# Helix and strand contacts in a minibinder for a DUF1524 protein

The target was a DUF1524 domain-containing protein from Flavobacteriales, possibly represented here by a single domain. Its site comprised a β-strand available for backbone pairing, with neighboring helices and loops.

Target sequence: MIGKCKLYDIECELKKSHLIPKFAFDYMKKTGGRFLRGHENPNKRVQDGITKFLLSEKAEQEFSKRERWFANNIFFPYLENNKQLFHYNEDLSYFMVSVFWRVLLDQLEHPTSNVPELKFLNETADEWKEFLANNKHPKNFDNLNIFLTDRISNSVSNLKSSDIYLSRMIDATIVVNNDYSTVAVYVKFLRFIMWSIVKGKPTTGNNLRVSFSPSKLTLPQSIQDNYFGGFLYNRIKMIDDGPKISAEQEKKIVEEILKNEKDFFNSDMYKSLKNDNNLNEKASH

Starting minibinder, 65 residues: PVELPITDPDLTFPELLEWIRKEFPDAVVIAIQKSWDEEKGRRRYRAFLYDKNGELILDGVVYIN

Predicted starting complex, target first:
């Protein structure tokens, strides 16, 4: 497909671009993805993430470099080796902004002049584009946060899907309050929650903020923000209130388990489902 | 989810937000995501509206081109 690269504004052969990094979907498939179902339609298996023809090969190579950096320096070390301290450079902020920017572009798709109060979203996209293309650090849209979830030991509410949401679900959403005073881009894949406060007060907590300069990410972290806590509660509740697995799909899942019993019981998906079940039993008693 | 009474297949994200603010003045938090509906073979917005108490007012969808 021939078109204009959204990053460099050059006419080129456009490449398929994942909005959420492909390595996250690959890990999910490797660690239990054949047994995973999407919350919107639990009777269908999760496929590869949504792709768009957005970018030139040059832009895809720049994004892939930082996706590999994140995968090798944060993602796998945390998930597989339980690393708790990460020294990072500008590759982290570049990676995070590259994901936020793609999610924002997908949501905006066609800028409109009819809502002047939302003009700052176009300014956000432009400022993030300048950072990604030309290494011009954002002046106004520089709030980046990351939180690495751990397995929940106790339920804090009547939610039944807390650990499976926190450990395995993929989510990308723009969150807005009704007067447009708070706007955030929220991205989650597996145990990684990333968000940017585009407008409004920074998130209250410890060790959340990501620098555009070399720094460190240290666990433990804390989120002490009522707005974020309420948002997370509602995302998990959406899974609890969603459609249930049909008898036919349940049968297929059981058949897959019987074929791959060792792989399933060693999978992170099974551990998350078991932990949610244990938490629900404690809450009922 | 409930299909919203919006017939414009070219509805934009800002236009949807403005429609929501007008039709649901009690919504305090609005979360919007864009996705593909495989059963209908169409793209859509899905909007989650919450009141001041955090209770869900609406889980609605609008299908677009």
């Amino acid at each position: 497909m021939i078109g204009k690269c959204k990053l460099y504004d050059i006419e080129c052969e456009l490449k398929k671009s994942h909005l959420i990094p492909k390595f996250a979907f690959d890990y999910m498939k490797k660690t239990g993805g054949r047994f995973l179902r999407g919350h919107e339609n639990p009777n269908k298996r999760v496929q590869d993430g949504i792709t768009k023809f957005l970018l030139s090969e040059k832009a895809e190579q720049e994004f892939s470099k930082r996706e590999r950096w994140f995968a090798n320096n944060i993602f796998f070390p945390y998930l597989e080796n339980n690393k708790q301290l990460f020294h990072y450079n500008e590759d982290l902020s570049y990676f995070m902004v590259s994901v936020f920017w793609r999610v924002l572009l997908d949501q905006l798709e066609h800028p409109t002049s009819n809502v002047p109060e939302l003009k700052f979203l176009n300014e956000t996209a432009d400022e993030w584009k300048e950072f990604l293309a030309n290494n011009k650090h954002p002046k106004n849209f520089d709030n980046l946060n990351i939180f690495l979830t751990d397995r929940i030991s106790n339920s804090v509410s009547n939610l039944k899907s807390s650990d499976i949401y926190l450990s395995r679900m993929i989510d990308a959403t723009i969150v807005v309050n009704n007067d447009y005073s708070t706007v955030a881009v929220y991205v989650k894949f597996l145990r990684f929650i990333m968000w940017s406060i585009v407008k409004g007060k920074p998130t209250t907590g410890n060790n959340l903020r990501v620098s555009f300069s070399p720094s460190k990410l240290t666990l433990p972290q804390s989120i002490q923000d009522n707005y974020f806590g309420g948002f997370l509660y509602n995302r998990i509740k959406m899974i609890d209130d969603g459609p249930k697995i049909s008898a036919e799909q349940e049968k297929k899942i059981v058949e897959e388990i019987l074929k791959n019993e060792k792989d399933f019981f060693n999978s992170d998906m099974y551990k998350s489902l078991k932990n949610d079940n244990n938490l629900n039993e404690k809450a009922s008693h | 989810p409930v299909e919203l009474p919006i017939t414009d297949p070219d509805l934009t994200f800002p236009e949807l937000l403005e429609w929501i603010r007008k039709e649901f003045p009690d919504a305090v938090v609005i979360a919007i995501q864009k996705s593909w509906d495989e059963e209908k073979g169409r793209r859509r917005y899905r909007a989650f509206l919450y009141d001041k108490n955090g209770e869900l007012i609406l889980d609605g969808v609008v299908y677009i081109n």

All structures and changes in binding were computed, and none was measured. Each variant was made from the best design so far, called the template, and compared with it.

## The binder's helix and pairing strand

The combination of Pro14Glu, Arg21Lys and Tyr45Phe was computed to be unfavorable. In the template's helix, Pro14 rested against target Thr112, Val115 and Leu118, while Arg21 lay against target Tyr180 and hydrogen-bonded to the backbone of target Asn178. Tyr45, on the binder's second strand, only grazed target Gln107. The variant could not be placed reliably on the target. A carboxylate in the largely nonpolar patch around binder position 14 may have been costly, but its effect was not isolated.

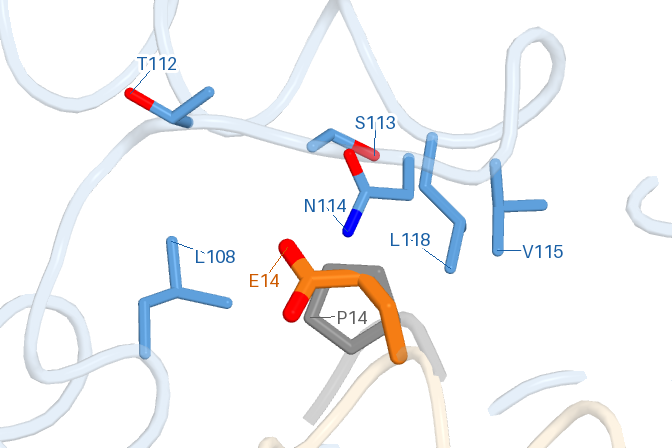
Pro14Glu is shown with the old side chain in gray, the new one in orange, and target residues including Thr112, Val115 and Leu118 in blue. The close-ups each come from a single predicted structure, whose polar contacts are dashed; the text goes by what most predictions agree on, which may be fewer bonds.

With Arg21Pro, Val29Thr and Ile30Tyr, predicted affinity was far higher. On the binder's first strand, Val29 had made only glancing contacts, whereas threonine, similar in shape but bearing a hydroxyl, hydrogen-bonded to target Asn177 and Tyr227. Binder Tyr30, like isoleucine before it, paired its backbone with target Val176 and leaned on target Asn178. Binder Gln33 and Tyr45 gained hydrogen bonds to the target backbone, although Pro21 had no lasting partner and Glu18 lost contact with target Tyr180. The strand mutations plausibly outweighed a loss in the helix. This variant became the template, with all three mutations.

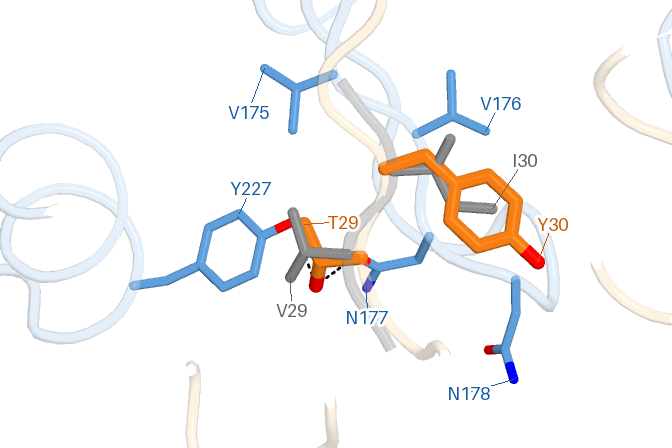
Ile30Tyr and Val29Thr are shown beside target Val175, Val176, Asn177, Asn178 and Tyr227.

## The nonpolar face of the helix

Pro14Ile was predicted to diminish binding sharply. The template's proline touched target Ser113 and Val115, and no dependable complex emerged with isoleucine. Nonpolar character alone thus seemed insufficient. Proline is compact and suits the first turn of a helix, qualities that a β-branched side chain may have failed to replace.

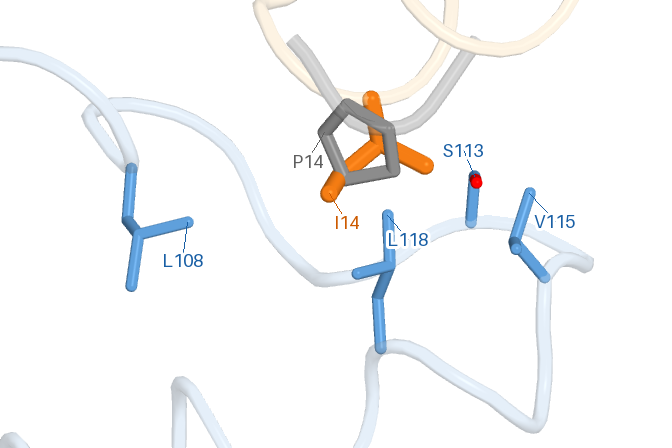
Pro14Ile is shown with target Leu108, Ser113, Val115 and Leu118.

Phe13Asn was expected to reduce affinity greatly. The binder's phenyl ring had nestled among target Gln107, Leu121 and Ile174, bridging helical and strand elements of the site. The variant's binding geometry was uncertain, but a small polar amide would probably leave this mostly hydrophobic surface poorly covered.

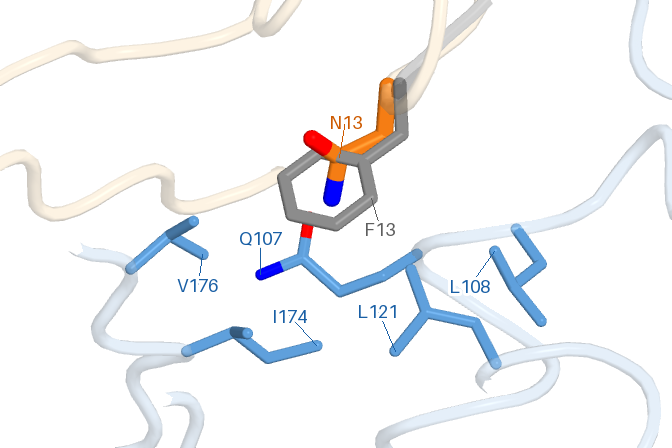
Phe13Asn is overlaid on the template's pose, with target Gln107, Leu108, Leu121, Ile174 and Val176.

Together, Leu17Val, Ala27Leu and Tyr45Leu were predicted to be very harmful. Leu17 had reached from the binder's helix to target Leu118 and Val176. The backbone of binder Ala27, in a loop, had hydrogen-bonded to target Asn178, and binder Tyr45 to the backbone of target Gln107. Shorter reach at position 17, added bulk at 27 or the missing hydroxyl at 45 could each have contributed, and the variant gave no trustworthy structure to distinguish them.

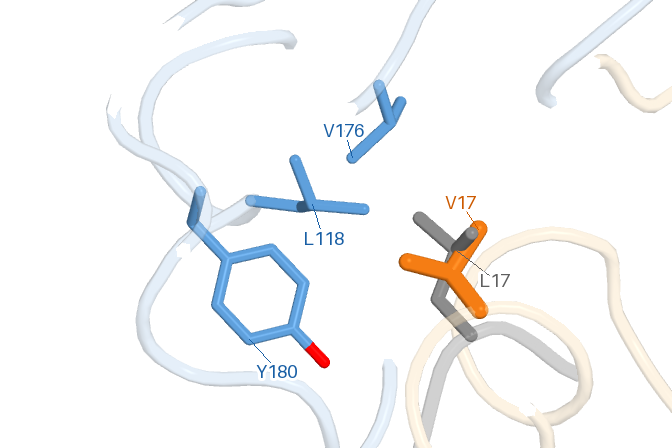
Leu17Val is shown facing target Leu118, Val176 and Tyr180.

## Side chains of the binder's sheet

Predicted affinity was lower with Phe48Glu. On the binder's second strand, phenylalanine had lain against target Met238. Glutamate kept that contact and added a salt bridge to target Arg235, but binder Thr29, Gln33 and Tyr45 lost hydrogen bonds. The ion pair apparently did not repay those losses and the cost of setting a charge beside methionine.

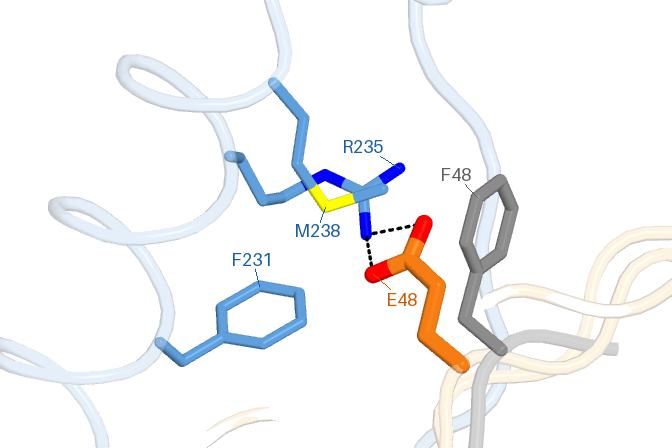
Phe48Glu is shown with target Phe231, Arg235 and Met238.

A variant carrying Thr29Met, Lys34Thr and Ser35His, all on the first strand, was computed to be strongly unfavorable. Binder Lys34 had formed a salt bridge with target Glu109 and a hydrogen bond to the backbone of target Asp106, while binder Ser35 scarcely met the target. No convincing bound arrangement was found. Removal of the lysine's charge and of the hydroxyl that served target Asn177 and Tyr227 were both plausible causes.

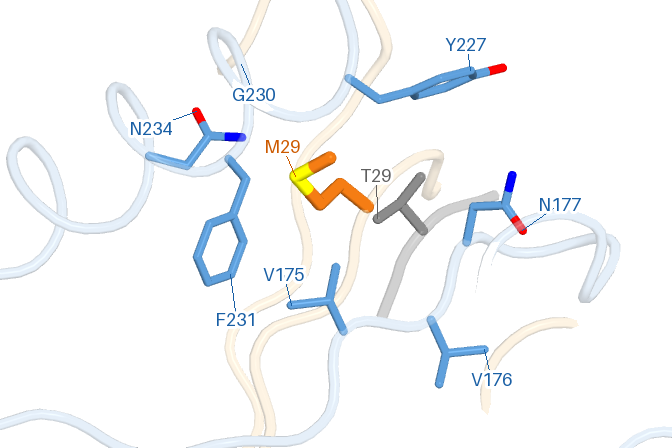
Thr29Met is shown among target residues including Val175, Asn177, Tyr227 and Phe231.

Tyr30Phe was predicted to be harmless, though it offered no gain. Both residues paired through the backbone with target Val176 and rested on target Asn178, suggesting that the hydroxyl was dispensable. The template kept tyrosine.

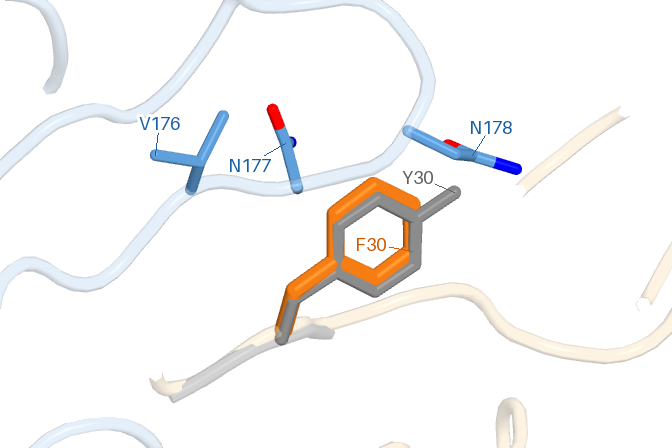
Tyr30Phe is shown alongside target Val176, Asn177 and Asn178.

## Around the target's loops

The reversion Pro21Arg was expected to enhance affinity. Where proline had made no stable contact, arginine formed a salt bridge with target Glu117, hydrogen-bonded to the backbone of target Asn178 and lay against target Tyr180. Binder Glu18 also regained its hold on that tyrosine. These contacts, perhaps helped by removing a proline from late in the helix, offered a likely explanation. Arg21 was carried forward.

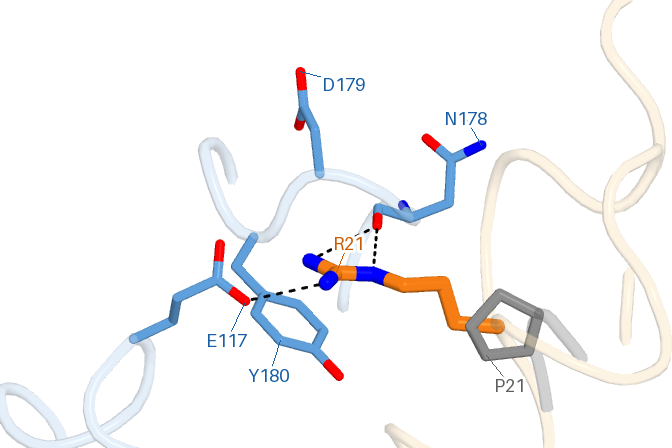
Pro21Arg is shown with target Glu117, Asn178, Asp179 and Tyr180.

Ser35Glu was predicted to be helpful, and it joined the template. Serine had brushed target Glu40, and glutamate only skirted target Pro42 through Arg45, so direct contacts did not explain the gain. Longer-range attraction to target Lys44 and Arg45 was one possibility. The backbones of binder Ile32 and Lys34 also gained hydrogen bonds to target Thr173 and Gln107, respectively, although binder Gln33 lost others.

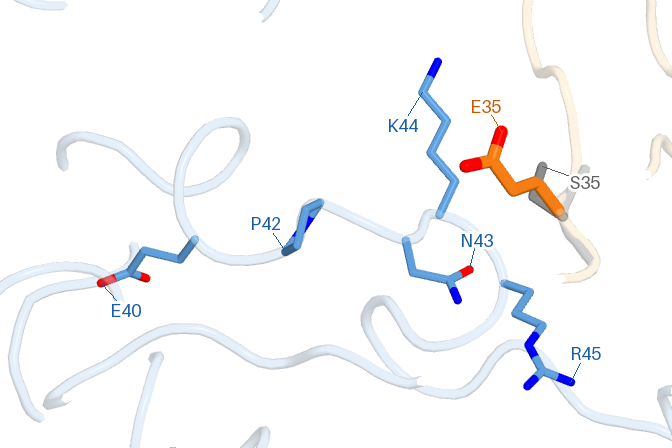
Ser35Glu is shown near target Glu40, Pro42, Asn43, Lys44 and Arg45.

When Glu18Arg, Gln33Lys and Phe48Lys were combined, predicted affinity was much lower. In the template, Glu18 hydrogen-bonded to target Tyr180, Gln33 on the first strand did so to target Thr173, and Phe48 covered target Met238. The variant had no well-defined placement. All three mutations added positive charge, possibly unwelcome near target Arg235, but their effects could not be separated.

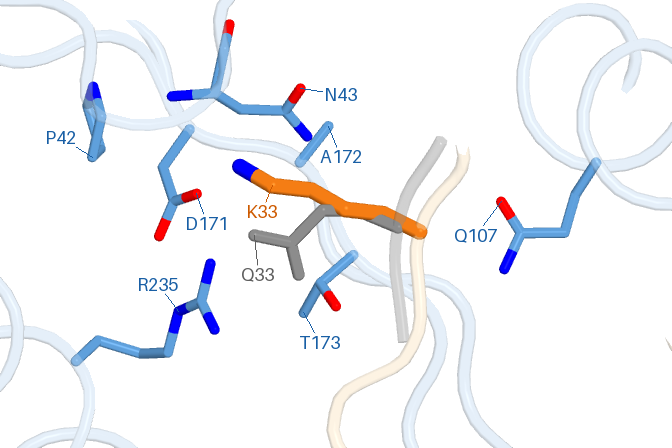
Gln33Lys is overlaid on the template's pose, with target residues including Asp171, Thr173 and Arg235.

Val28Glu was computed to be roughly neutral and was not retained. This first-strand position bonded to target Asn178 backbone to backbone with either residue, which probably explained the tolerance.

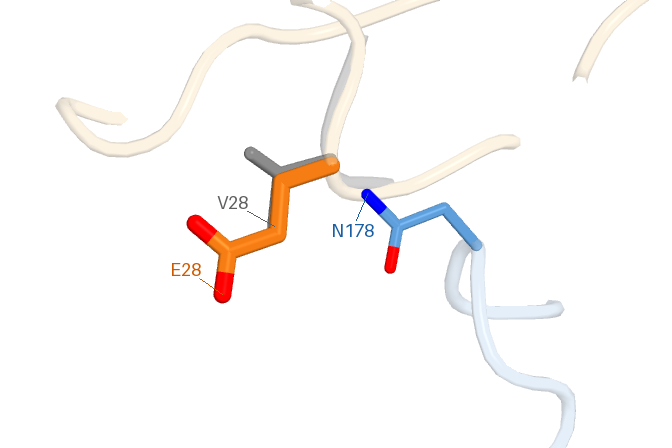
Val28Glu is shown next to target Asn178.

Pro14Met was predicted to diminish binding severely. Methionine preserved the contacts with target Thr112 and Val115 and also reached target Leu118, yet binder Lys34 lost its hydrogen bond and packing with target Gln107. These changes hardly accounted for so large a penalty. As with isoleucine, the loss of proline's compact, rigid ring may have mattered most.

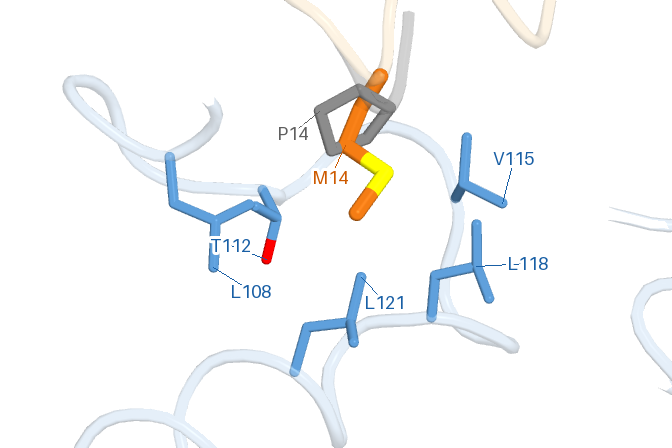
Pro14Met is shown with target Leu108, Thr112, Val115, Leu118 and Leu121.

Glu18Met left predicted affinity about the same, and the template was unchanged. Methionine still touched target Val115 from the binder's helix, but gave up the contacts with target Tyr180. It also removed a negative charge close to target Glu117, so the loss and the relief may have cancelled.

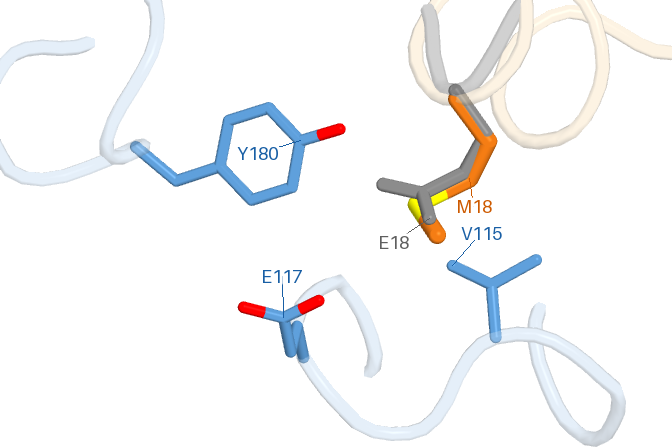
Glu18Met is shown with target Val115, Glu117 and Tyr180.

The charge reversal Lys34Glu was expected to reduce affinity. Lysine's salt bridge to target Glu109 disappeared, as did the residue's hydrogen bonds with target Arg45, Asp106 and Gln107. Glutamate instead touched target Ile50 and sat near the like charge of target Asp106, consistent with an acidic patch that preferred a cation.

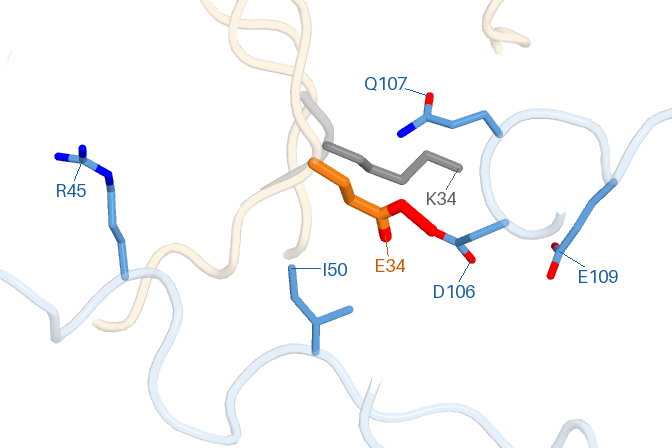
Lys34Glu is shown with target Arg45, Ile50, Asp106, Gln107 and Glu109.

## The interface as a whole

The best design differed from the start by Val29Thr, Ile30Tyr and Ser35Glu. Its complex was modelled with confidence, and its predicted affinity was far higher than that of the starting binder.

Final sequence: PVELPITDPDLTFPELLEWIRKEFPDAVTYAIQKEWDEEKGRRRYRAFLYDKNGELILDGVVYIN

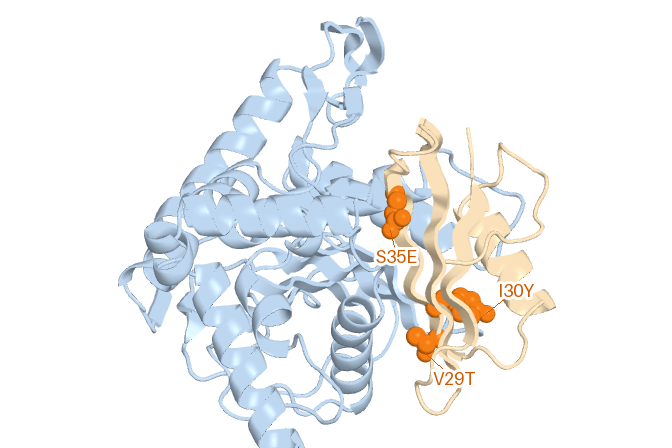
The final complex is shown with the target in pale blue, the binder in pale orange, and side chains that differ from the start as orange spheres.

The predictions favored a binder that paired the backbone of positions 28, 30 and 32 with target Asn178, Val176 and Ile174, while its helix covered the adjacent nonpolar surface. On that helix they favored a large hydrophobic ring at 13, proline at 14, arginine at 21 and probably leucine at 17. On the binder's sheet they favored lysine at 34, glutamate at 35 and phenylalanine at 48, along with threonine at 29 and an aromatic ring at 30, whose contributions were not separated. Binder positions 18 and 28 tolerated the single mutations tried. The changes to avoid, by these predictions, were larger replacements for Pro14, a small polar residue at 13, proline at 21, and negative charge at 34 or 48, even when the latter offered a new salt bridge.